A cysteine near the start of a helix marks this site on Prp, the ribosomal processing cysteine protease of Bacillota. The binder is a 75-residue helical miniprotein, followed here through a ranked series of variants, each compared with the best design so far. All structures and binding outcomes here are computed; none has been measured.

Target: MIRAAFAEQNGNLIGFSIQGHALFDEYGRDIVCAAVTSAVQLTANGITEVVGERAQVDVKENEISFRLSKDCRSKEAFQFLKALYLHLDLLRQDYSGTIDITISEV

Starting binder: GPPSRSIEESVRRLRRLLEEQRLSPGDRAAAAAMYLFLDAYERGRNKELPPLFGLTPEDIAYAAEVLLERIRRAQ

Co-folded model of the target and the binder:
Amino acid sequence: MIRAAFAEQNGNLIGFSIQGHALFDEYGRDIVCAAVTSAVQLTANGITEVVGERAQVDVKENEISFRLSKDCRSKEAFQFLKALYLHLDLLRQDYSGTIDITISEV
Amino acid sequence: GPPSRSIEESVRRLRRLLEEQRLSPGDRAAAAAMYLFLDAYERGRNKELPPLFGLTPEDIAYAAEVLLERIRRAQ
Repeated sequence: MIRAAFAEQNGNLIGFSIQGHALFDEYGRDIVCAAVTSAVQLTANGITEVVGERAQVDVKENEISFRLSKDCRSKEAFQFLKALYLHLDLLRQDYSGTIDITISEV
Repeated sequence: GPPSRSIEESVRRLRRLLEEQRLSPGDRAAAAAMYLFLDAYERGRNKELPPLFGLTPEDIAYAAEVLLERIRRAQ
């Protein structure tokens, strides 16, 4: 199971915490884990390498956390995070029971 | 398990899938994400983050093969 918790502030997504097991599944969990990994890397690289924003990144065995700098006002960075949210929601819709997505105001 | 294709071949197959196949939104999302990641890896651009869930680029290429086979069987 993958749990994706997005942080929202002033109507913008500003970060996420994604955790779960990289366990195989005979019917598609390997696909979901690989797709989530790829989307997260795209998002993080897009924000830090293409937009040029700083972010706090923390990586643990089964969890990655990403948070924009508190003074970030970059619409482009916010849109990358919104795109990640949409991407995970599309995966969740077709791979039911594999992803749980939440948004919390901070 | 070892991948049956090189990462470069997986990129080509994913691109063809995205161009030539009608896909559900979730399958398109999965294929597109893996394509962009593997293509960037082949170009030397995906080294900044440790692997999430312990997955290597080879593991992602293997997952792409699983997706491709799943879609083929659904036809």

What do F53Y, in a binder loop, and I60W, in helix 3, do together? The starting design has no reliable placement on the target, so its residues have no contacts to report.

Prediction: The predicted effect is negative. The placement stays uncertain, and neither change can be blamed alone.

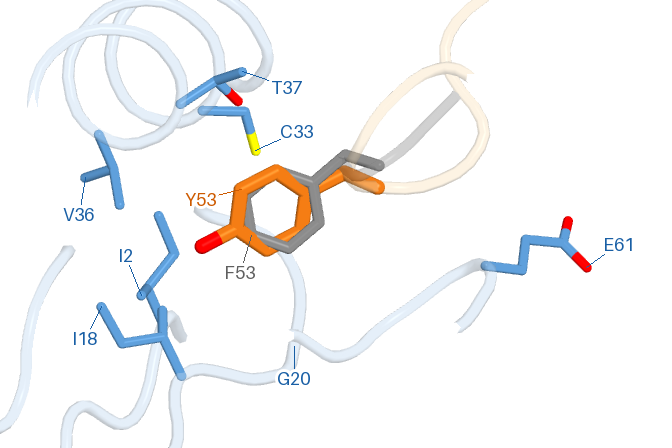
F53Y near target Gly20, Cys33 and Thr37, with the old side chain gray, the new one orange and target residues blue. Throughout, dashed lines are the polar contacts of just the one model drawn; a bond that most other predictions lack is treated as absent in the text.

What about F53L alone, trading the aromatic ring for a branched side chain?

Prediction: Predicted affinity falls. With no trustworthy pose, contacts cannot say why.

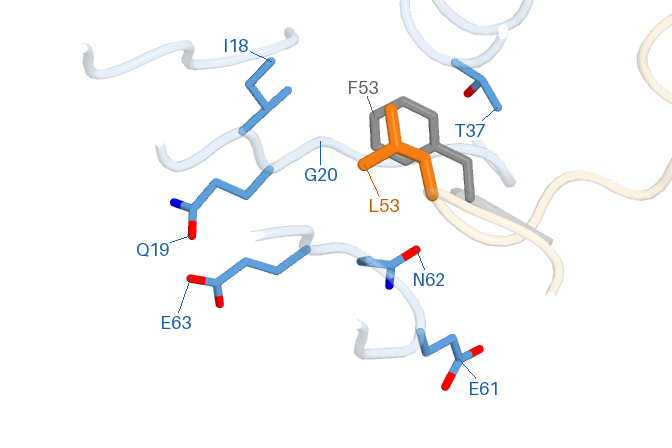
F53L with target Ile18, Gly20 and Asn62.

How does P25V fare, replacing a rigid proline at the start of binder helix 2?

Prediction: This variant is predicted to bind worse, and its position on the target remains unresolved.

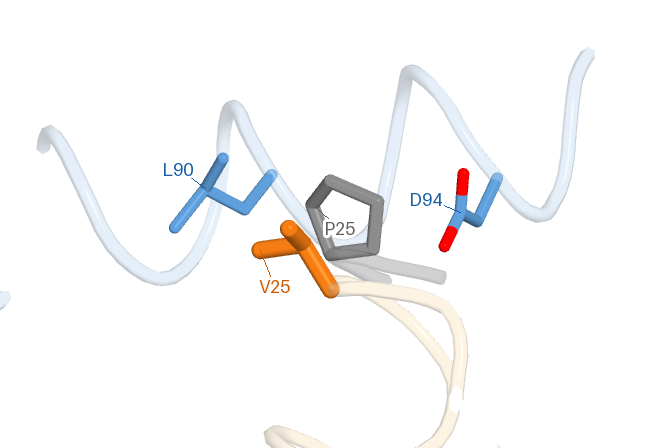
P25V with target Leu90 and Asp94.

Next door, what happens when G26Y puts a large ring where there was no side chain?

Prediction: Modelled affinity drops, again without a dependable structure to explain it.

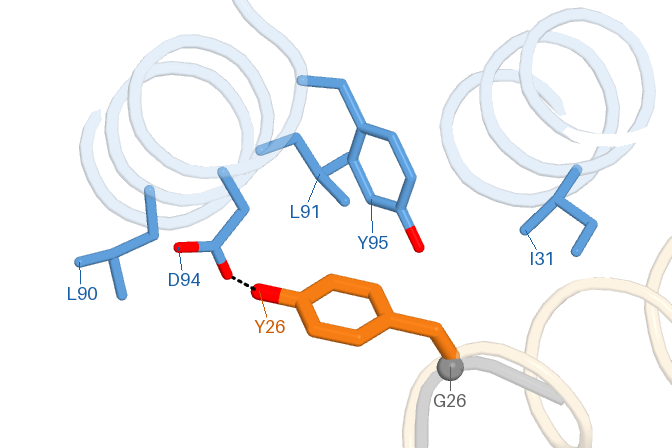
G26Y with target Leu90, Asp94 and Tyr95, the old binder laid onto the new pose.

What comes of A29T and M34T, which put two threonines into helix 2?

Prediction: The pair has a negative predicted effect, and no clear pose emerges. Threonine's branching tends to suit helices poorly, which may contribute.

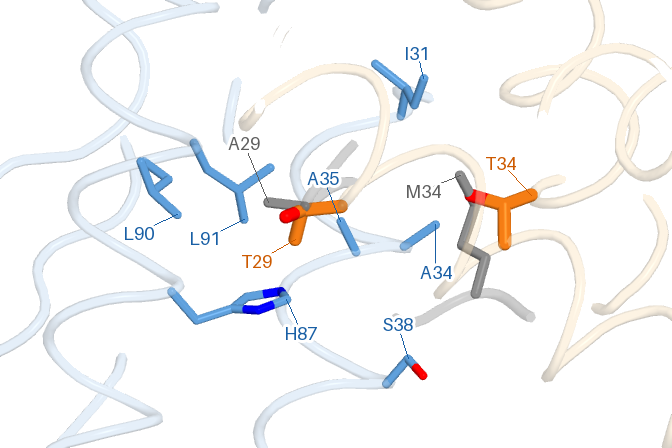
A29T and M34T with target Ala34, Ser38, His87 and Leu91.

Still on the starting design, what does A63N do by adding an amide to helix 3?

Prediction: Predicted affinity rises sharply, and the change is carried forward. The binder now has a well-defined pose, with its Asn63 against target Asp30, Ile31 and Ala34. A short polar side chain plausibly suits this spot, where a target loop becomes a helix and backbone groups are likely to be exposed.

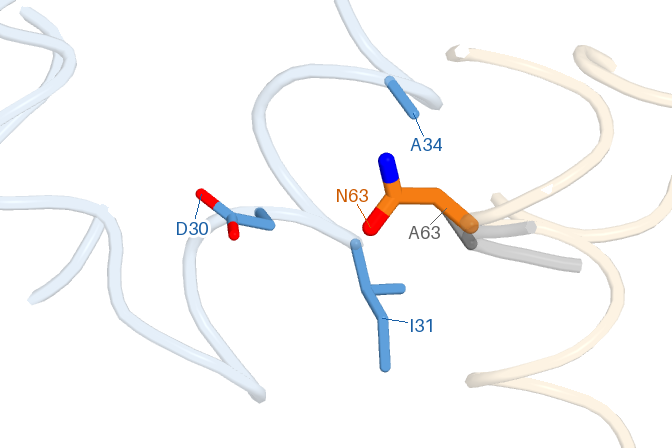
A63N with target Asp30, Ile31 and Ala34.

Binder Arg70, in helix 3, only grazes target Ile31 and Tyr95. What follows from R70F?

Prediction: The design is predicted to bind far worse. Phenylalanine finds no lasting contact with the target. A largely exposed position may prefer a charged residue, though the contacts do not explain so large a loss.

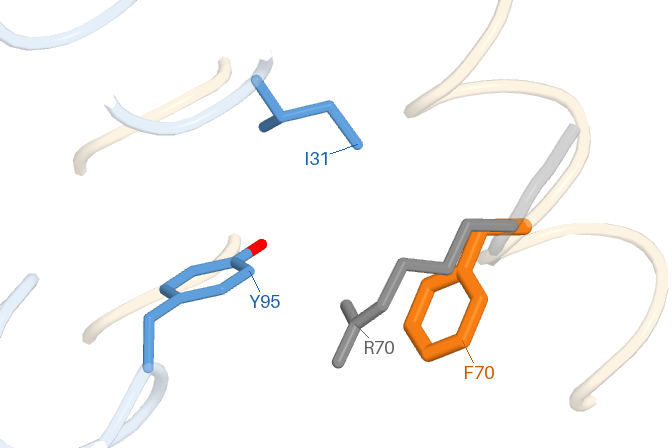
R70F with target Ile31 and Tyr95.

In helix 2, binder Ala33 rests against target Ser38, Ala39 and His87. What does adding a hydroxyl with A33S do?

Prediction: The predicted effect is positive, so A33S joins A63N. Serine keeps that packing and forms hydrogen bonds to target His87 and the backbone of target Ala35. It seems small enough to fit while satisfying nearby polar groups.

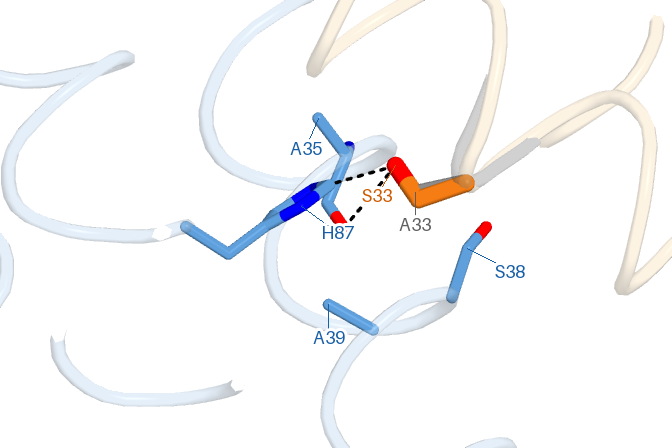
A33S with target Ala35, Ser38, Ala39 and His87.

How does R70Y compare with the arginine that brushes target Ile31 and Tyr95?

Prediction: Predicted affinity falls. The new tyrosine only skims target Tyr95, although binder Met34 gains contact with target Ala35. Neither ring tried here appears to find enough packing to make up for the arginine.

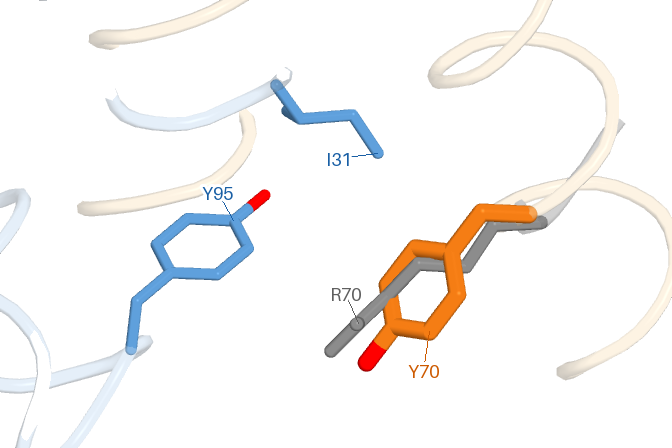
R70Y with target Ile31 and Tyr95.

Binder Asp59, in helix 3, has no consistent partner on the target. What is the effect of D59Y?

Prediction: Binding is predicted to weaken. Yet the tyrosine lies against target Gly28 and hydrogen-bonds to its backbone, binder Asn63 bonds to the backbone of target Ile31, and binder Val66 meets target Arg29. These gains leave the result unexplained: more contacts need not mean a better design.

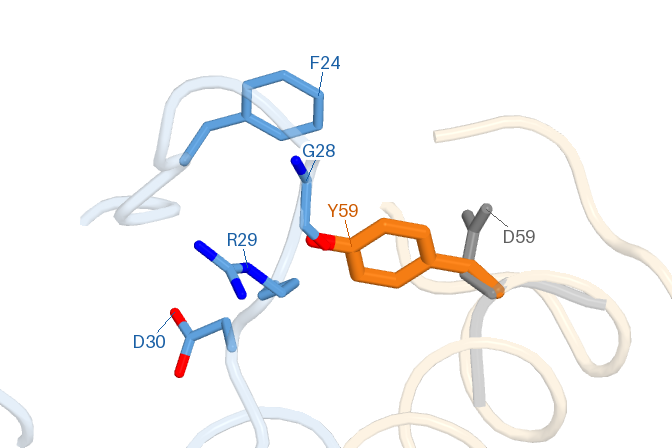
D59Y with target Gly28, Arg29 and Asp30.

The backbone of binder Gly26 hydrogen-bonds to target Asp94. What happens with G26N?

Prediction: Predicted affinity falls steeply, and the binder loses its clear placement. Since tyrosine also fared worse here, this end of helix 2 may approach the target too closely for such side chains.

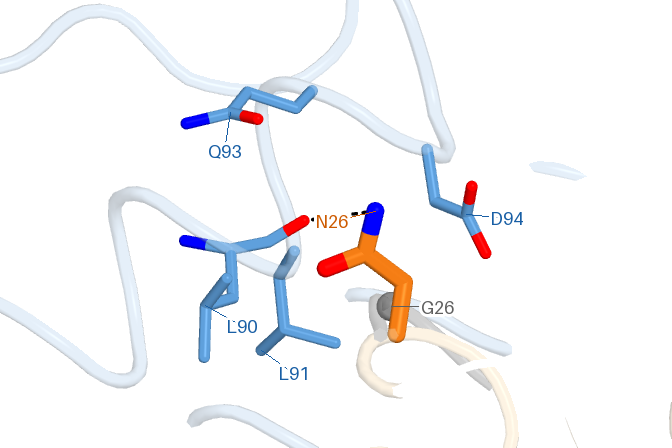
G26N with target Leu90, Leu91 and Asp94.

Binder Ser33 hydrogen-bonds to target Ala35 and His87 while touching Ser38 and Ala39. What does the longer polar side chain of S33Q bring?

Prediction: The predicted effect is strongly negative, and no reliable pose remains. Glutamine probably overfills a space that accepts alanine and serine.

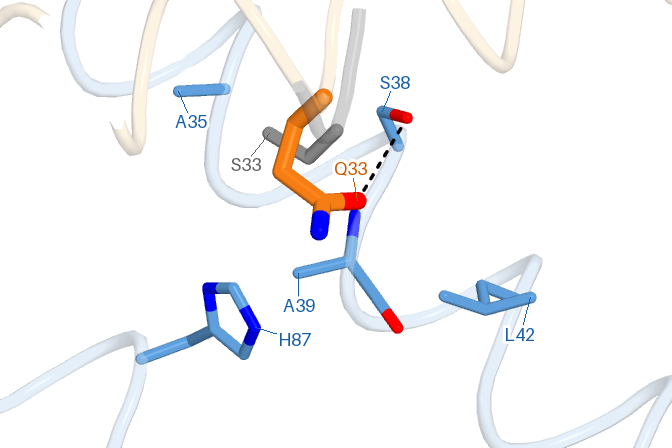
S33Q with target Ala35, Ser38, Ala39 and His87.

Binder Ser10, in helix 1, makes no regular target contact, while binder Asn46, in the loop, lightly touches target Asn45. What does a step combining S10I and N46L give?

Prediction: The design is predicted to bind far better, and both changes are kept. Binder Leu46 settles against target Asn45, and the backbone of binder Leu49 gains a hydrogen bond to target Gln41. Binder Ile10 stays out of the interface. The loop may be better seated, but no variant separates the two changes.

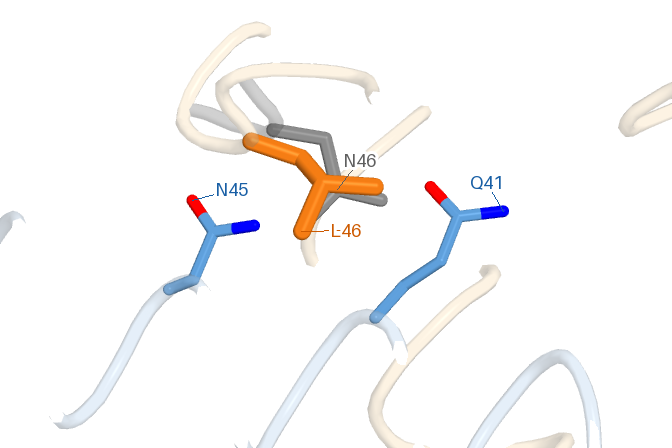
N46L with target Gln41 and Asn45.

In helix 2, binder Leu36 leans on target Leu42, while binder Phe53 sits among target Gln19, Gly20, Cys33 and Asn62. How do L36M and F53N fare together?

Prediction: Computed affinity falls. Methionine retains the contact with target Leu42, but asparagine exchanges the ring's packing for a hydrogen bond to the backbone of target Gly20. Binder Leu49 picks up target Ala44, while binder Lys47 loses its salt bridge to target Glu49 and binder Leu52 leaves target Val40. Losing the ring is a plausible cause, though it is not isolated.

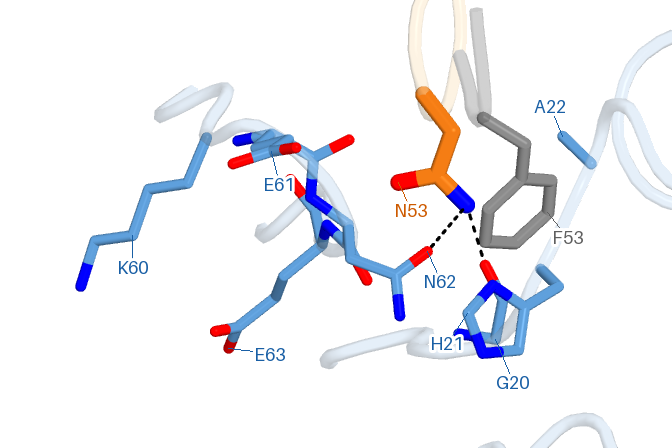
F53N with target Gly20, His21 and Asn62.

What if F53Y alone adds a hydroxyl to that ring beside target Gly20 and Cys33?

Prediction: The predicted effect is negative. Tyrosine contacts target Gly20, His21, Cys33 and Asn62 and bonds to the Gly20 backbone. Binder Met34 gains target Ala35, and binder Leu52 swaps target Val40 for Glu63. Accommodating the hydroxyl may cost more than its bond returns.

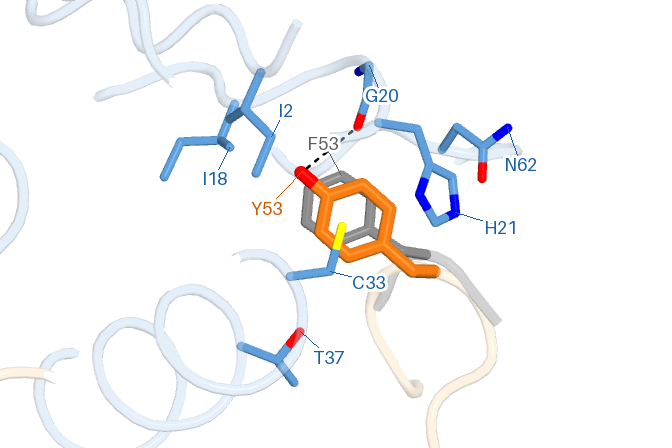
F53Y with target Gly20, His21, Cys33 and Asn62.

In the same loop, binder Leu52 nestles against target Thr37, Val40 and Ile64. What does the similarly sized but polar L52N do?

Prediction: This variant is expected to bind worse. Asparagine still reaches target Thr37 and Ile64 but not Val40, and binder Leu49 loses its backbone bond to target Gln41. This mostly nonpolar patch likely prefers a hydrophobic partner.

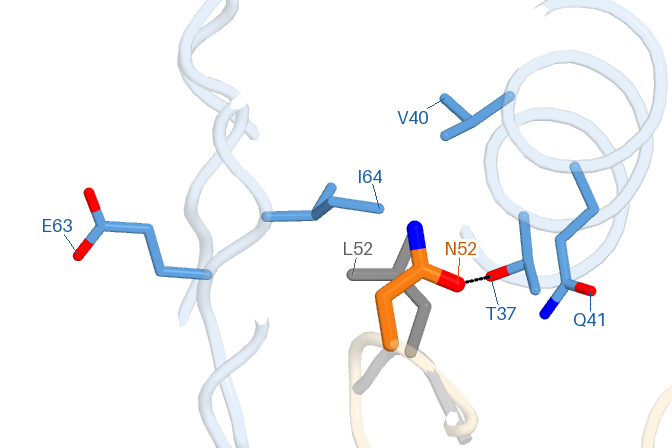
L52N with target Thr37, Val40 and Ile64.

What happens when F53W enlarges the ring lying against target Gln19, Gly20, Cys33 and Asn62?

Prediction: Predicted affinity is about unchanged, so the best design so far keeps phenylalanine. Tryptophan touches target Ile2, Ile18, Cys33, Val36 and Asn62 and bonds to the Gly20 backbone, while binder Leu52 loses target Val40. Its extra hydrophobic packing may offset that loss in a way tyrosine and asparagine cannot.

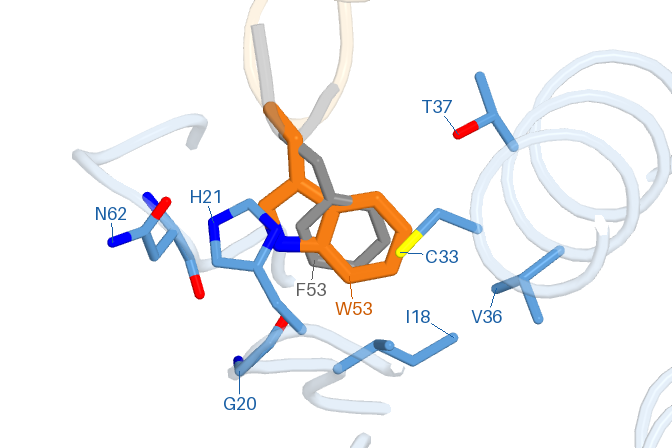
F53W with target Ile18, Gly20, Cys33 and Val36.

Binder Glu48, also in the loop, makes only glancing contact with target Gln41. What comes of E48L?

Prediction: Predicted affinity rises, and the change is kept. Leucine touches target Gln41 just as lightly, and binder Lys47 loses its salt bridge to target Glu49, so the contacts do not account for the gain.

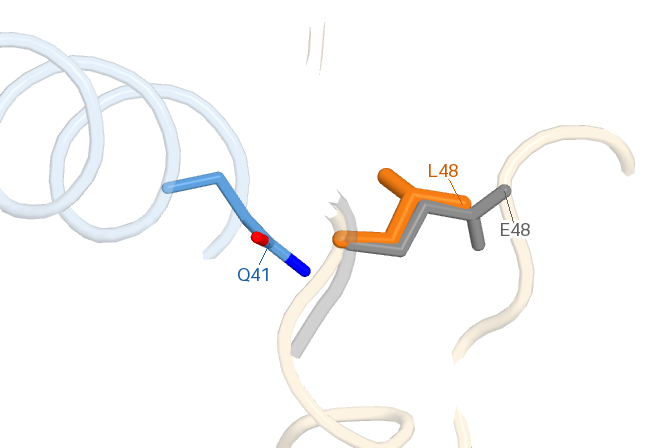
E48L with target Gln41.

The best design overall carries S10I, A33S, N46L, E48L and A63N. It has a confidently modelled interface and is predicted to bind far better than the start.

Final binder: GPPSRSIEEIVRRLRRLLEEQRLSPGDRAAAASMYLFLDAYERGRLKLLPPLFGLTPEDIAYNAEVLLERIRRAQ

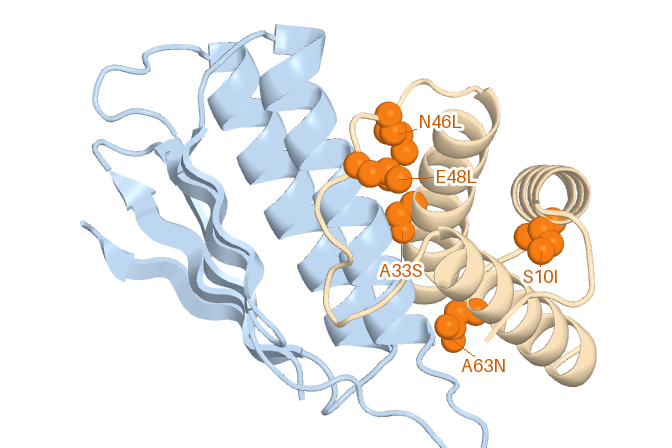
The final complex, target pale blue and binder pale orange, with side chains that differ from the start as orange spheres.

What does this target want from a binder? Along binder helix 2, the predictions favor small residues: Gly26 against target Asp94, and Ser33 bonding to target Ala35 and His87. Larger replacements fare worse at both positions. Around them, binder Ala29 lies against target His87, Leu90 and Leu91, and binder Leu36 and Phe37 cover target Leu42.

In the binder's loop, the predictions favor hydrophobic side chains: Leu52 on the patch around target Val40, and phenylalanine or tryptophan at position 53 beside target Cys33. They also favor binder Leu48 and, with Ile10 alongside it, Leu46. In helix 3, they favor the short amide of Asn63, which in the final model bonds to the backbone of target Asp30. They argue against asparagine at binder position 52, tyrosine at 53, and the aromatic rings tried at the peripheral positions 59 and 70, even where a change adds a hydrogen bond.